# A nanobody against a bacterial DUF192 domain-containing protein

Target sequence: MLIIFNIILSFLALAKDMQFPTCRLMVADTQEEREKGLMGYRYLVGYDGMVFVYKDKRIRHFWNKNTYLELDLYWIEGNKLVGRSYLPPVDKAGIVIVSSPKPVDAVVELIKDRRCVYKGILLSP

Starting nanobody, numbered sequentially along the chain: QVQLQESGGGLEQPGGSLRLSCATSGVILSRYNMGWYRQAPGKQRELVATFYPSGGIEYADFVEGRFTISRDNAKNTVYLQMNGLRPEDTAVYYCHASTGTDPREIDELYWGQGTQVTVSS

The two are predicted to dock like this:
Amino acid sequence: MLIIFNIILSFLALAKDMQFPTCRLMVADTQEEREKGLMGYRYLVGYDGMVFVYKDKRIRHFWNKNTYLELDLYWIEGNKLVGRSYLPPVDKAGIVIVSSPKPVDAVVELIKDRRCVYKGILLSP
Amino acid sequence: QVQLQESGGGLEQPGGSLRLSCATSGVILSRYNMGWYRQAPGKQRELVATFYPSGGIEYADFVEGRFTISRDNAKNTVYLQMNGLRPEDTAVYYCHASTGTDPREIDELYWGQGTQVTVSS
């Protein structure tokens, strides 16, 4: 009875996605918004993550304090991806700090394993 | 200029003890998060123990009461007493200073050079 259903489900229609959707991001472009970030969230509805926008380029340091989402983090200089980091949920792995590999003026946090396009940049794990 | 210098690492047997020291300069200890992180090969740098500017102390869950952070403000030195050492405590231990903000982003971040702690299996 149930064996046939398992075989059928393994033929799930896998989209051969030659392109990815535009990221749906909350925007943090004021100091207050950036300071709050995604703290306290346990899930997001309607969004893939958050983009932190800065007026200047600096080496930036992020941590997962008070942050319960599992996040892939993308370091952006202008319109270029310059690095990636990972932030585990704080209640799973404790506090960690990650840093940009060079000065950046935007940071995108995506829910772990999401793939989407931000300003023409493919963000993927 | 902020400078942090660790010492006290070494080789120990399981159940042994080590005391790490971090000499600081250019830091007002009561105004910074001050403490210890560690990094094992292939792993992220993770909190071990820290003082907050409020006077609070946080230990990572894996410490399980085995380590004690302390400080001597007259000597500008932060200590980590490590008892009951286990092989999984093997890592480079870094002294850490950062600004006392709570946001997702840390504005100022300083690391020492690190001191190796190795616990035989």
């Amino acid at each position: 009875m149930l064996i046939i259903f398992n075989i059928i489900l393994s033929f799930l229609a896998l989209a051969k996605d030659m392109q990815f959707p535009t990221c749906r991001l909350m925007v943090a472009d004021t100091q207050e918004e950036r300071e709050k970030g995604l703290m306290g969230y346990r899930y997001l509805v309607g969004y893939d993550g958050m983009v932190f926008v800065y007026k200047d380029k600096r080496i930036r340091h992020f941590w997962n304090k008070n942050t319960y989402l599992e996040l892939d983090l993308y370091w952006i200089e202008g319109n270029k991806l310059v690095g990636r980091s990972y932030l585990p949920p704080v209640d799973k792995a404790g506090i960690v700090i990650v840093s940009s590999p060079k000065p950046v003026d935007a940071v995108v946090e995506l829910i772990k394993d999401r793939r989407c396009v931000y300003k023409g940049i493919l963000l993927s794990p | 200029q902020v400078q942090l210098q660790e010492s006290g690492g070494g080789l120990e047997q399981p159940g042994g003890s080590l005391r790490l020291s971090c000499a600081t300069s250019g830091v007002i200890l009561s105004r910074y998060n001050m403490g210890w992180y560690r990094q094992a090969p292939g792993k992220q740098r993770e909190l071990v123990a820290t003082f907050y500017p409020s006077g609070g102390i946080e230990y990572a869950d894996f410490v399980e009461g085995r380590f004690t952070i302390s400080r001597d403000n007259a000597k500008n030195t932060v200590y980590l007493q490590m008892n009951g050492l286990r092989p999984e405590d093997t890592a480079v231990y870094y002294c850490h200073a950062s600004t006392g903000t709570d946001p997702r982003e840390i504005d100022e971040l300083y690391w020492g050079q690190g001191t190796q702690v190795t616990v035989s299996s």

All structures and binding outcomes here are computed predictions, not measurements.

## CDR1 and CDR3 near the target's Trp63 and His61

What does p.Asn33Gln do in the nanobody's CDR1? Predicted binding is unchanged from the baseline, which is the best design so far. Asn33 only grazes the target's Trp63, whereas the longer glutamine packs against it. Meanwhile, the binder's Arg104 stops packing on the target's Thr67. The replacement is not kept.

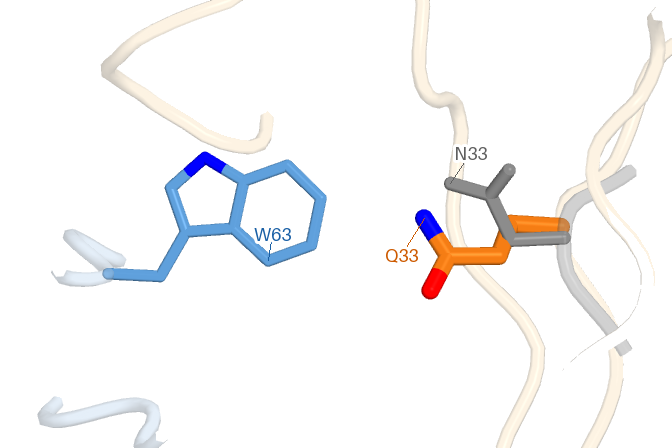
The p.Asn33Gln site beside the target's Trp63, with the old side chain in gray, the new one in orange and target residues in blue. Dashes in these pictures mark polar contacts in a single prediction; the discussion ignores those that don't recur across predictions.

How does p.Asn33Gly fare together with p.Leu109Ala in CDR3? Predicted binding is sharply reduced, and no reliable pose emerges. Both replacements shorten side chains, and the binder's Leu109 had rested on the target's His61 and Ile97. Losing that hydrophobic bulk may matter, but the two effects cannot be separated. Neither replacement is kept.

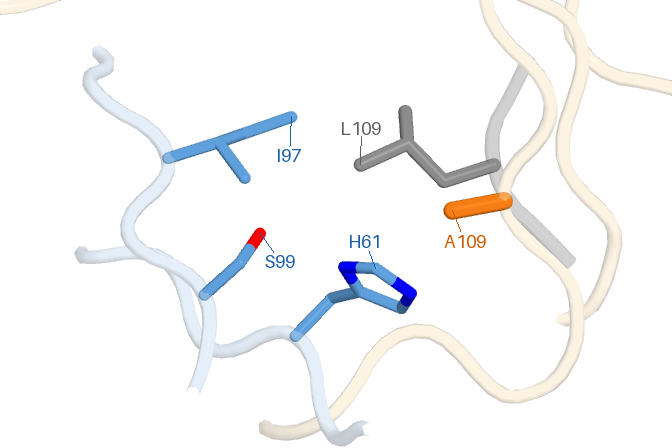
The p.Leu109Ala site with the target's His61, Ile97 and Ser99.

What happens with p.Asn33Trp in CDR1 and p.Ile106Tyr in CDR3? The pair greatly reduces predicted binding and leaves the pose uncertain. In the baseline, Ile106 forms a backbone hydrogen bond with the target's His61 and packs on its Trp63 and Ile97. Either new aromatic ring could crowd the interface, and the starting design stays.

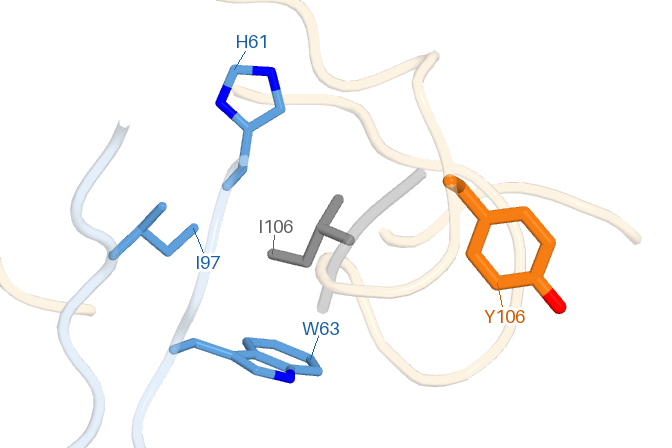
The p.Ile106Tyr variant laid onto the earlier pose, with the target's His61, Trp63 and Ile97.

## CDR3 near the target's Glu35

What is the effect of p.Pro103Leu? Predicted binding is greatly improved, and this design becomes the baseline. Leucine keeps proline's backbone hydrogen bond to the target's Trp63 and adds packing against its Glu35. Removing the proline ring also frees the backbone, which may let the loop settle better, so the new contact need not be the cause.

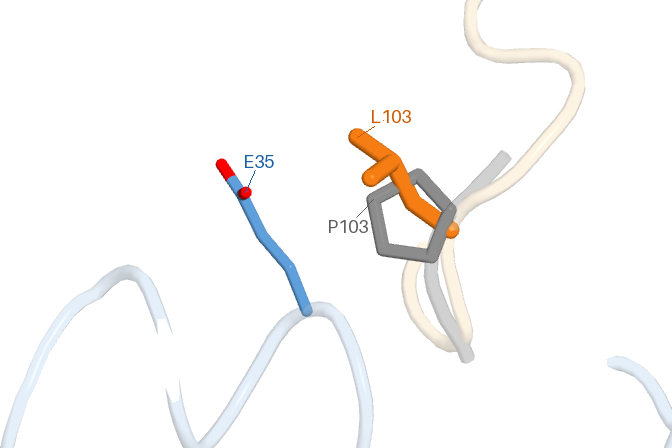
The p.Pro103Leu site with the target's Glu35.

Where does the pair p.Thr101Ile and p.Leu103Ile lead? It leaves predicted binding unchanged and is set aside. Ile103 makes the same target contacts as leucine, and Ile101, like threonine, merely brushes the target's Trp63 and Lys65. The binder's Asp102 gains a hydrogen bond to the target's Asn66, with no evident net benefit.

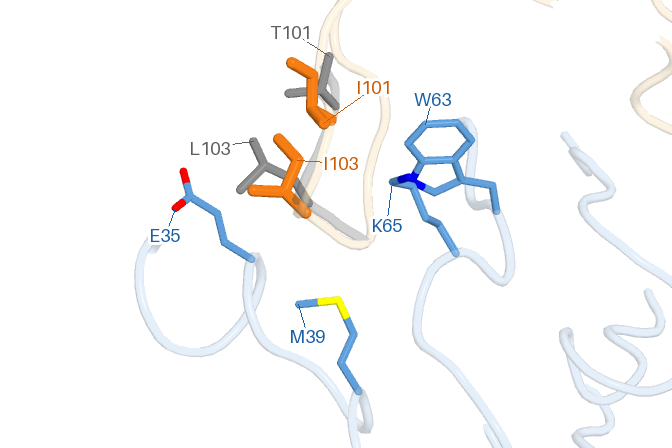
The p.Leu103Ile and p.Thr101Ile sites with the target's Glu35, Met39, Trp63 and Lys65.

## CDR2 and CDR3 near the target's Ile95 and Ile97

How does the design respond to p.Glu58Ser in CDR2? Predicted binding is strongly reduced, so Glu58 stays. Glutamate has only a marginal contact with the target's Ile95, and serine has no consistent contact at all. So small a difference does not explain the outcome.

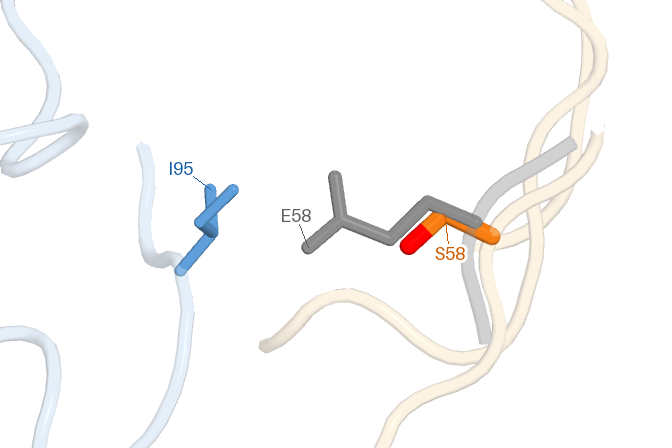
The p.Glu58Ser site with the target's Ile95.

What comes of p.Leu109Val in CDR3? This trial improves predicted binding, and valine joins Leu103 in the baseline. The shorter side chain still packs on the target's His61 but no longer reaches Ile97. The binder's Arg104, Glu105 and Ile106 gain packing on the target's Gly37, Arg60 and His61, respectively. A compact branched residue may let the loop sit closer.

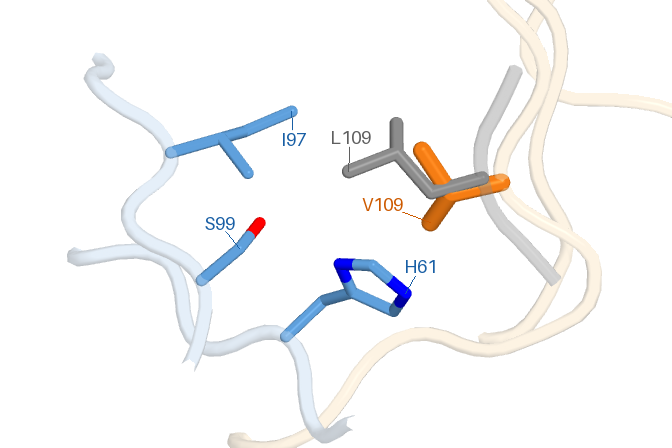
The p.Leu109Val site with the target's His61, Ile97 and Ser99.

What does p.Val109Gly do at the same position? Predicted binding is heavily reduced, with no dependable pose, and valine is retained. Glycine has no side chain to lay against the target's His61 and makes the backbone more flexible. Together with the earlier alanine variant, this suggests that the position needs some hydrophobic bulk.

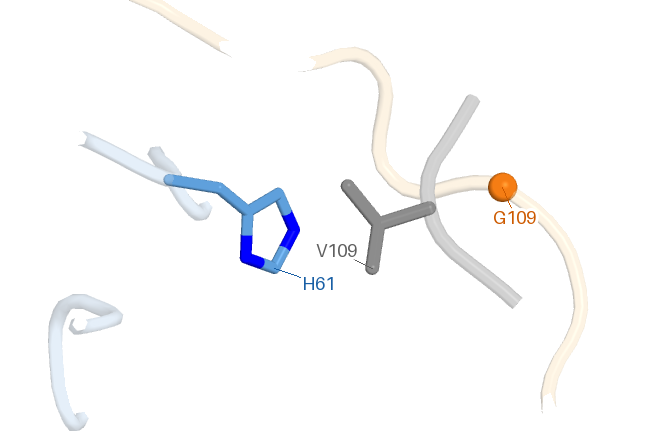
The p.Val109Gly site with the target's His61.

## CDR2 and CDR3 near the target's Lys65 and Arg60

How do p.Tyr52Asn in CDR2 and p.Glu105Gln in CDR3 perform together? Predicted binding is unchanged, and neither is adopted. Asn52 gives up tyrosine's packing on the target's Lys65. Neutral Gln105 loses the salt bridge and packing with the target's Arg60, but keeps the hydrogen bond to Tyr54 and the packing on Tyr54 and Phe62. It also adds a hydrogen bond to the backbone of the target's Arg34. In this combination, the salt bridge appears dispensable.

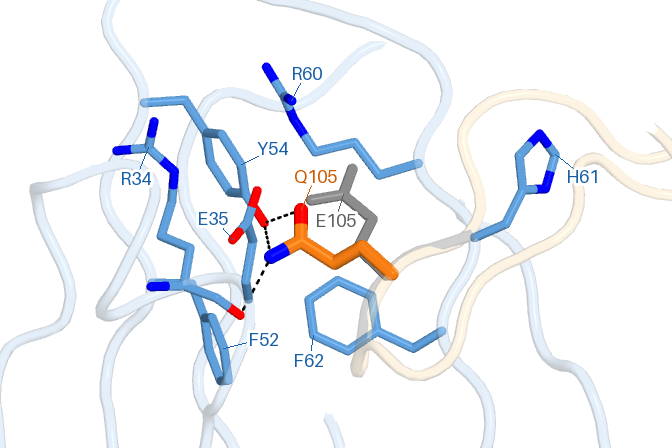
The p.Glu105Gln site with the target's Arg34, Glu35, Phe52, Tyr54, Arg60, His61 and Phe62.

What follows from p.Thr101Val in CDR3? The baseline stays, as predicted binding is unchanged. Both residues hydrogen-bond to the target's Lys65 through their own backbone, which probably explains why trading a hydroxyl for a methyl matters little. The binder's Arg104 also gains packing on the target's Phe62.

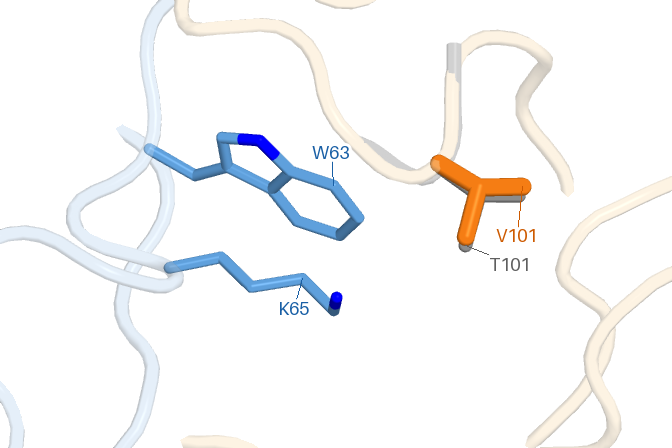
The p.Thr101Val site with the target's Trp63 and Lys65.

How does p.Glu105His fare? It reduces predicted binding and is dropped. Histidine packs on the target's Arg34, Tyr54 and Phe62, but loses the hydrogen bond to Tyr54 and the contacts with Arg60. The binder's Thr101 and Asp102 also lose their bonds to the target's Lys65. A rigid ring may fit less well than a flexible chain and disturb the neighboring loop.

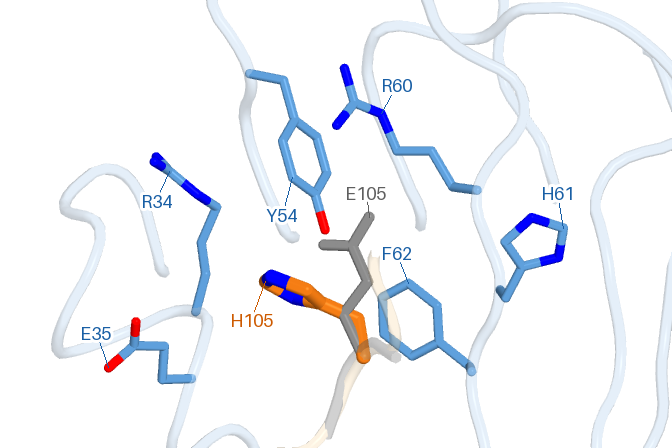
The p.Glu105His site with the target's Arg34, Glu35, Tyr54, Arg60, His61 and Phe62.

What results from p.Tyr52Ile in CDR2 with p.Leu103Gly in CDR3? Predicted binding is improved, and both enter the baseline alongside Val109. Ile52 loses the packing on the target's Lys65. Gly103 loses the packing on the target's Glu35 but keeps the backbone hydrogen bond to Trp63. Elsewhere, contacts are traded: the binder's Thr101 gains packing on the target's Trp63, for example, while its Trp111 leaves the target's Ile97. Neither replacement can be credited alone, but the result fits the idea that escaping proline matters more at position 103 than having a large side chain.

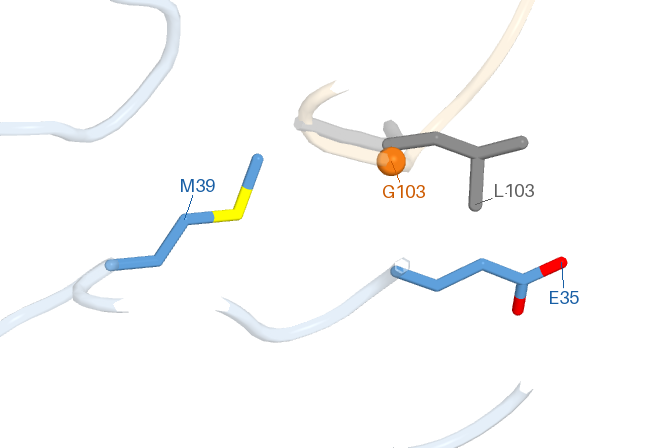
The p.Leu103Gly site with the target's Glu35 and Met39.

## The middle of CDR3

What does p.Arg104Glu do? Predicted binding is reduced, so arginine stays. Arg104 packs on the target's Met39, Phe62 and Thr67, hydrogen-bonds to Thr67 and forms a salt bridge with the target's Glu109. Glutamate keeps the backbone hydrogen bonds with the target's Glu35 and Trp63 and adds a bond to the Leu38 backbone. However, it loses Thr67 and puts a negative charge near Glu109, likely replacing attraction with repulsion.

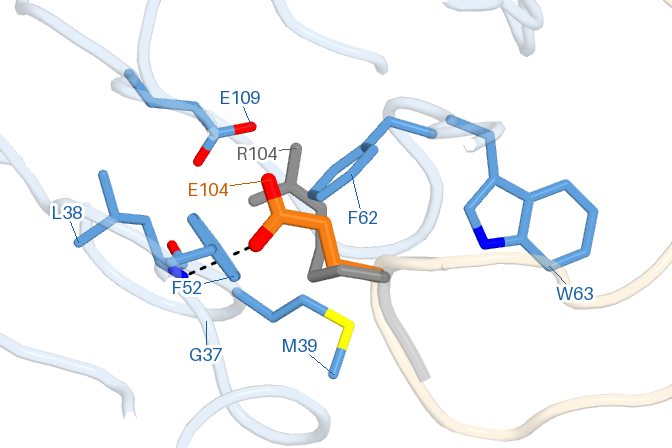
The p.Arg104Glu site with the target's Gly37, Leu38, Met39, Phe52, Phe62, Trp63 and Glu109.

What is the outcome of p.Glu105Met? Predicted binding remains unchanged, and the baseline keeps glutamate. Methionine forms neither the hydrogen bond to the target's Tyr54 nor the salt bridge with Arg60, but packs on Arg34, Glu35, Tyr54 and Phe62. Since histidine lacks the same bonds and fares worse, a long, flexible shape seems more important here than charge.

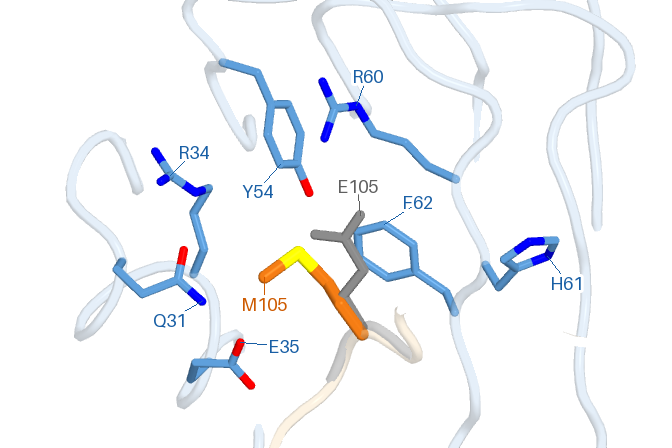
The p.Glu105Met site with the target's Gln31, Arg34, Glu35, Tyr54, Arg60, His61 and Phe62.

How does the design take p.Arg104Tyr? This replacement reduces predicted binding and is not kept. The ring packs broadly, including on the target's Met39, Phe52 and Phe62, and tyrosine hydrogen-bonds to the target's Glu109. Gone are the salt bridge and the hydrogen bonds to the target's Trp63 and Thr67. Extra packing apparently cannot make up for arginine's charge and hydrogen bonding.

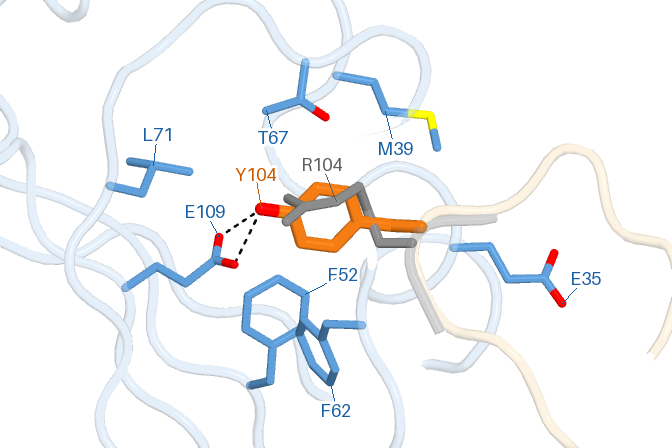
The p.Arg104Tyr site with the target's Glu35, Met39, Phe52, Phe62, Thr67, Leu71 and Glu109.

What happens with p.Ile106Ala? Predicted binding is greatly reduced, and isoleucine stays. Alanine preserves the backbone hydrogen bond with the target's His61 and the packing on Trp63, but falls short of Ile97. The binder's Trp111 picks up a contact with Ile97, while its Glu105 loses the salt bridge with the target's Arg60. Isoleucine probably fills a hydrophobic space that steadies the loop.

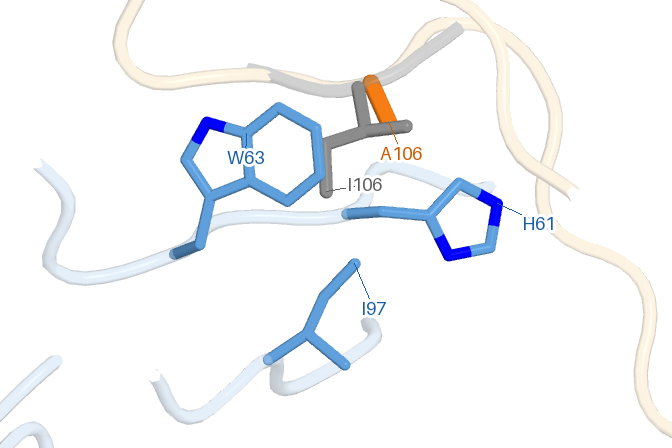
The p.Ile106Ala site with the target's His61, Trp63 and Ile97.

What effect does p.Asp107His have? Predicted binding is reduced, so aspartate remains. Both residues make only glancing contact with the target's His61, although the binder's framework residue Gln44 loses its packing on the target's Val96. The contacts offer no clear explanation.

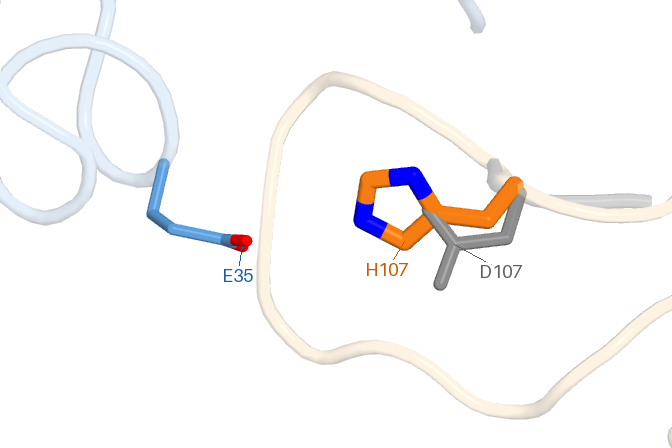
The p.Asp107His site with the target's Glu35.

## The resulting interface

The best design carries p.Tyr52Ile, p.Pro103Gly and p.Leu109Val. Its predicted binding is greatly improved over the start, and its interface is modelled with confidence.

Final sequence: QVQLQESGGGLEQPGGSLRLSCATSGVILSRYNMGWYRQAPGKQRELVATFIPSGGIEYADFVEGRFTISRDNAKNTVYLQMNGLRPEDTAVYYCHASTGTDGREIDEVYWGQGTQVTVSS

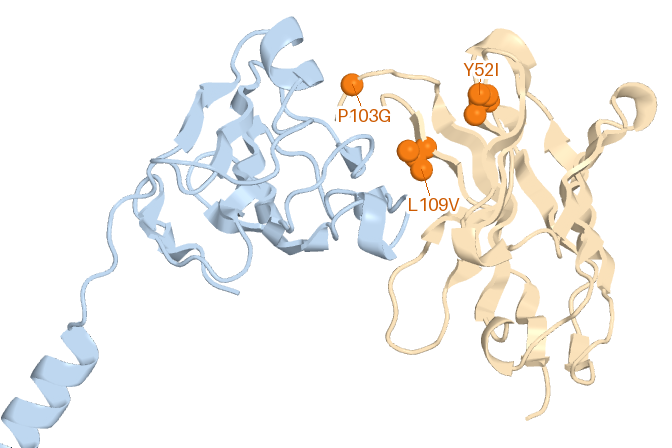
The final complex, with the target in pale blue, the binder in pale orange and side chains that differ from the start as orange spheres.

The predictions favor a CDR3 whose backbone hydrogen-bonds to the target's Glu35, His61 and Trp63. The framework residues Tyr37, Gln44 and Leu47, which no trial alters, add contacts with the target's Tyr86 and its Ile95 to Ile97 stretch.

Within CDR3, the predictions favor arginine at 104, paired with the target's Glu109, and isoleucine at 106, against its Trp63 and Ile97. Position 109 does best with compact, hydrophobic valine on the target's His61. Position 105 suits a long, flexible side chain against the target's Tyr54 and Phe62, charged or not. Position 103 accepts leucine and, in the combinations tried, isoleucine or glycine.

They argue against proline at 103, glutamate or tyrosine at 104, histidine at 105, alanine at 106 and glycine at 109. They also favor keeping the binder's Glu58 and Asp107, although both hardly contact the target.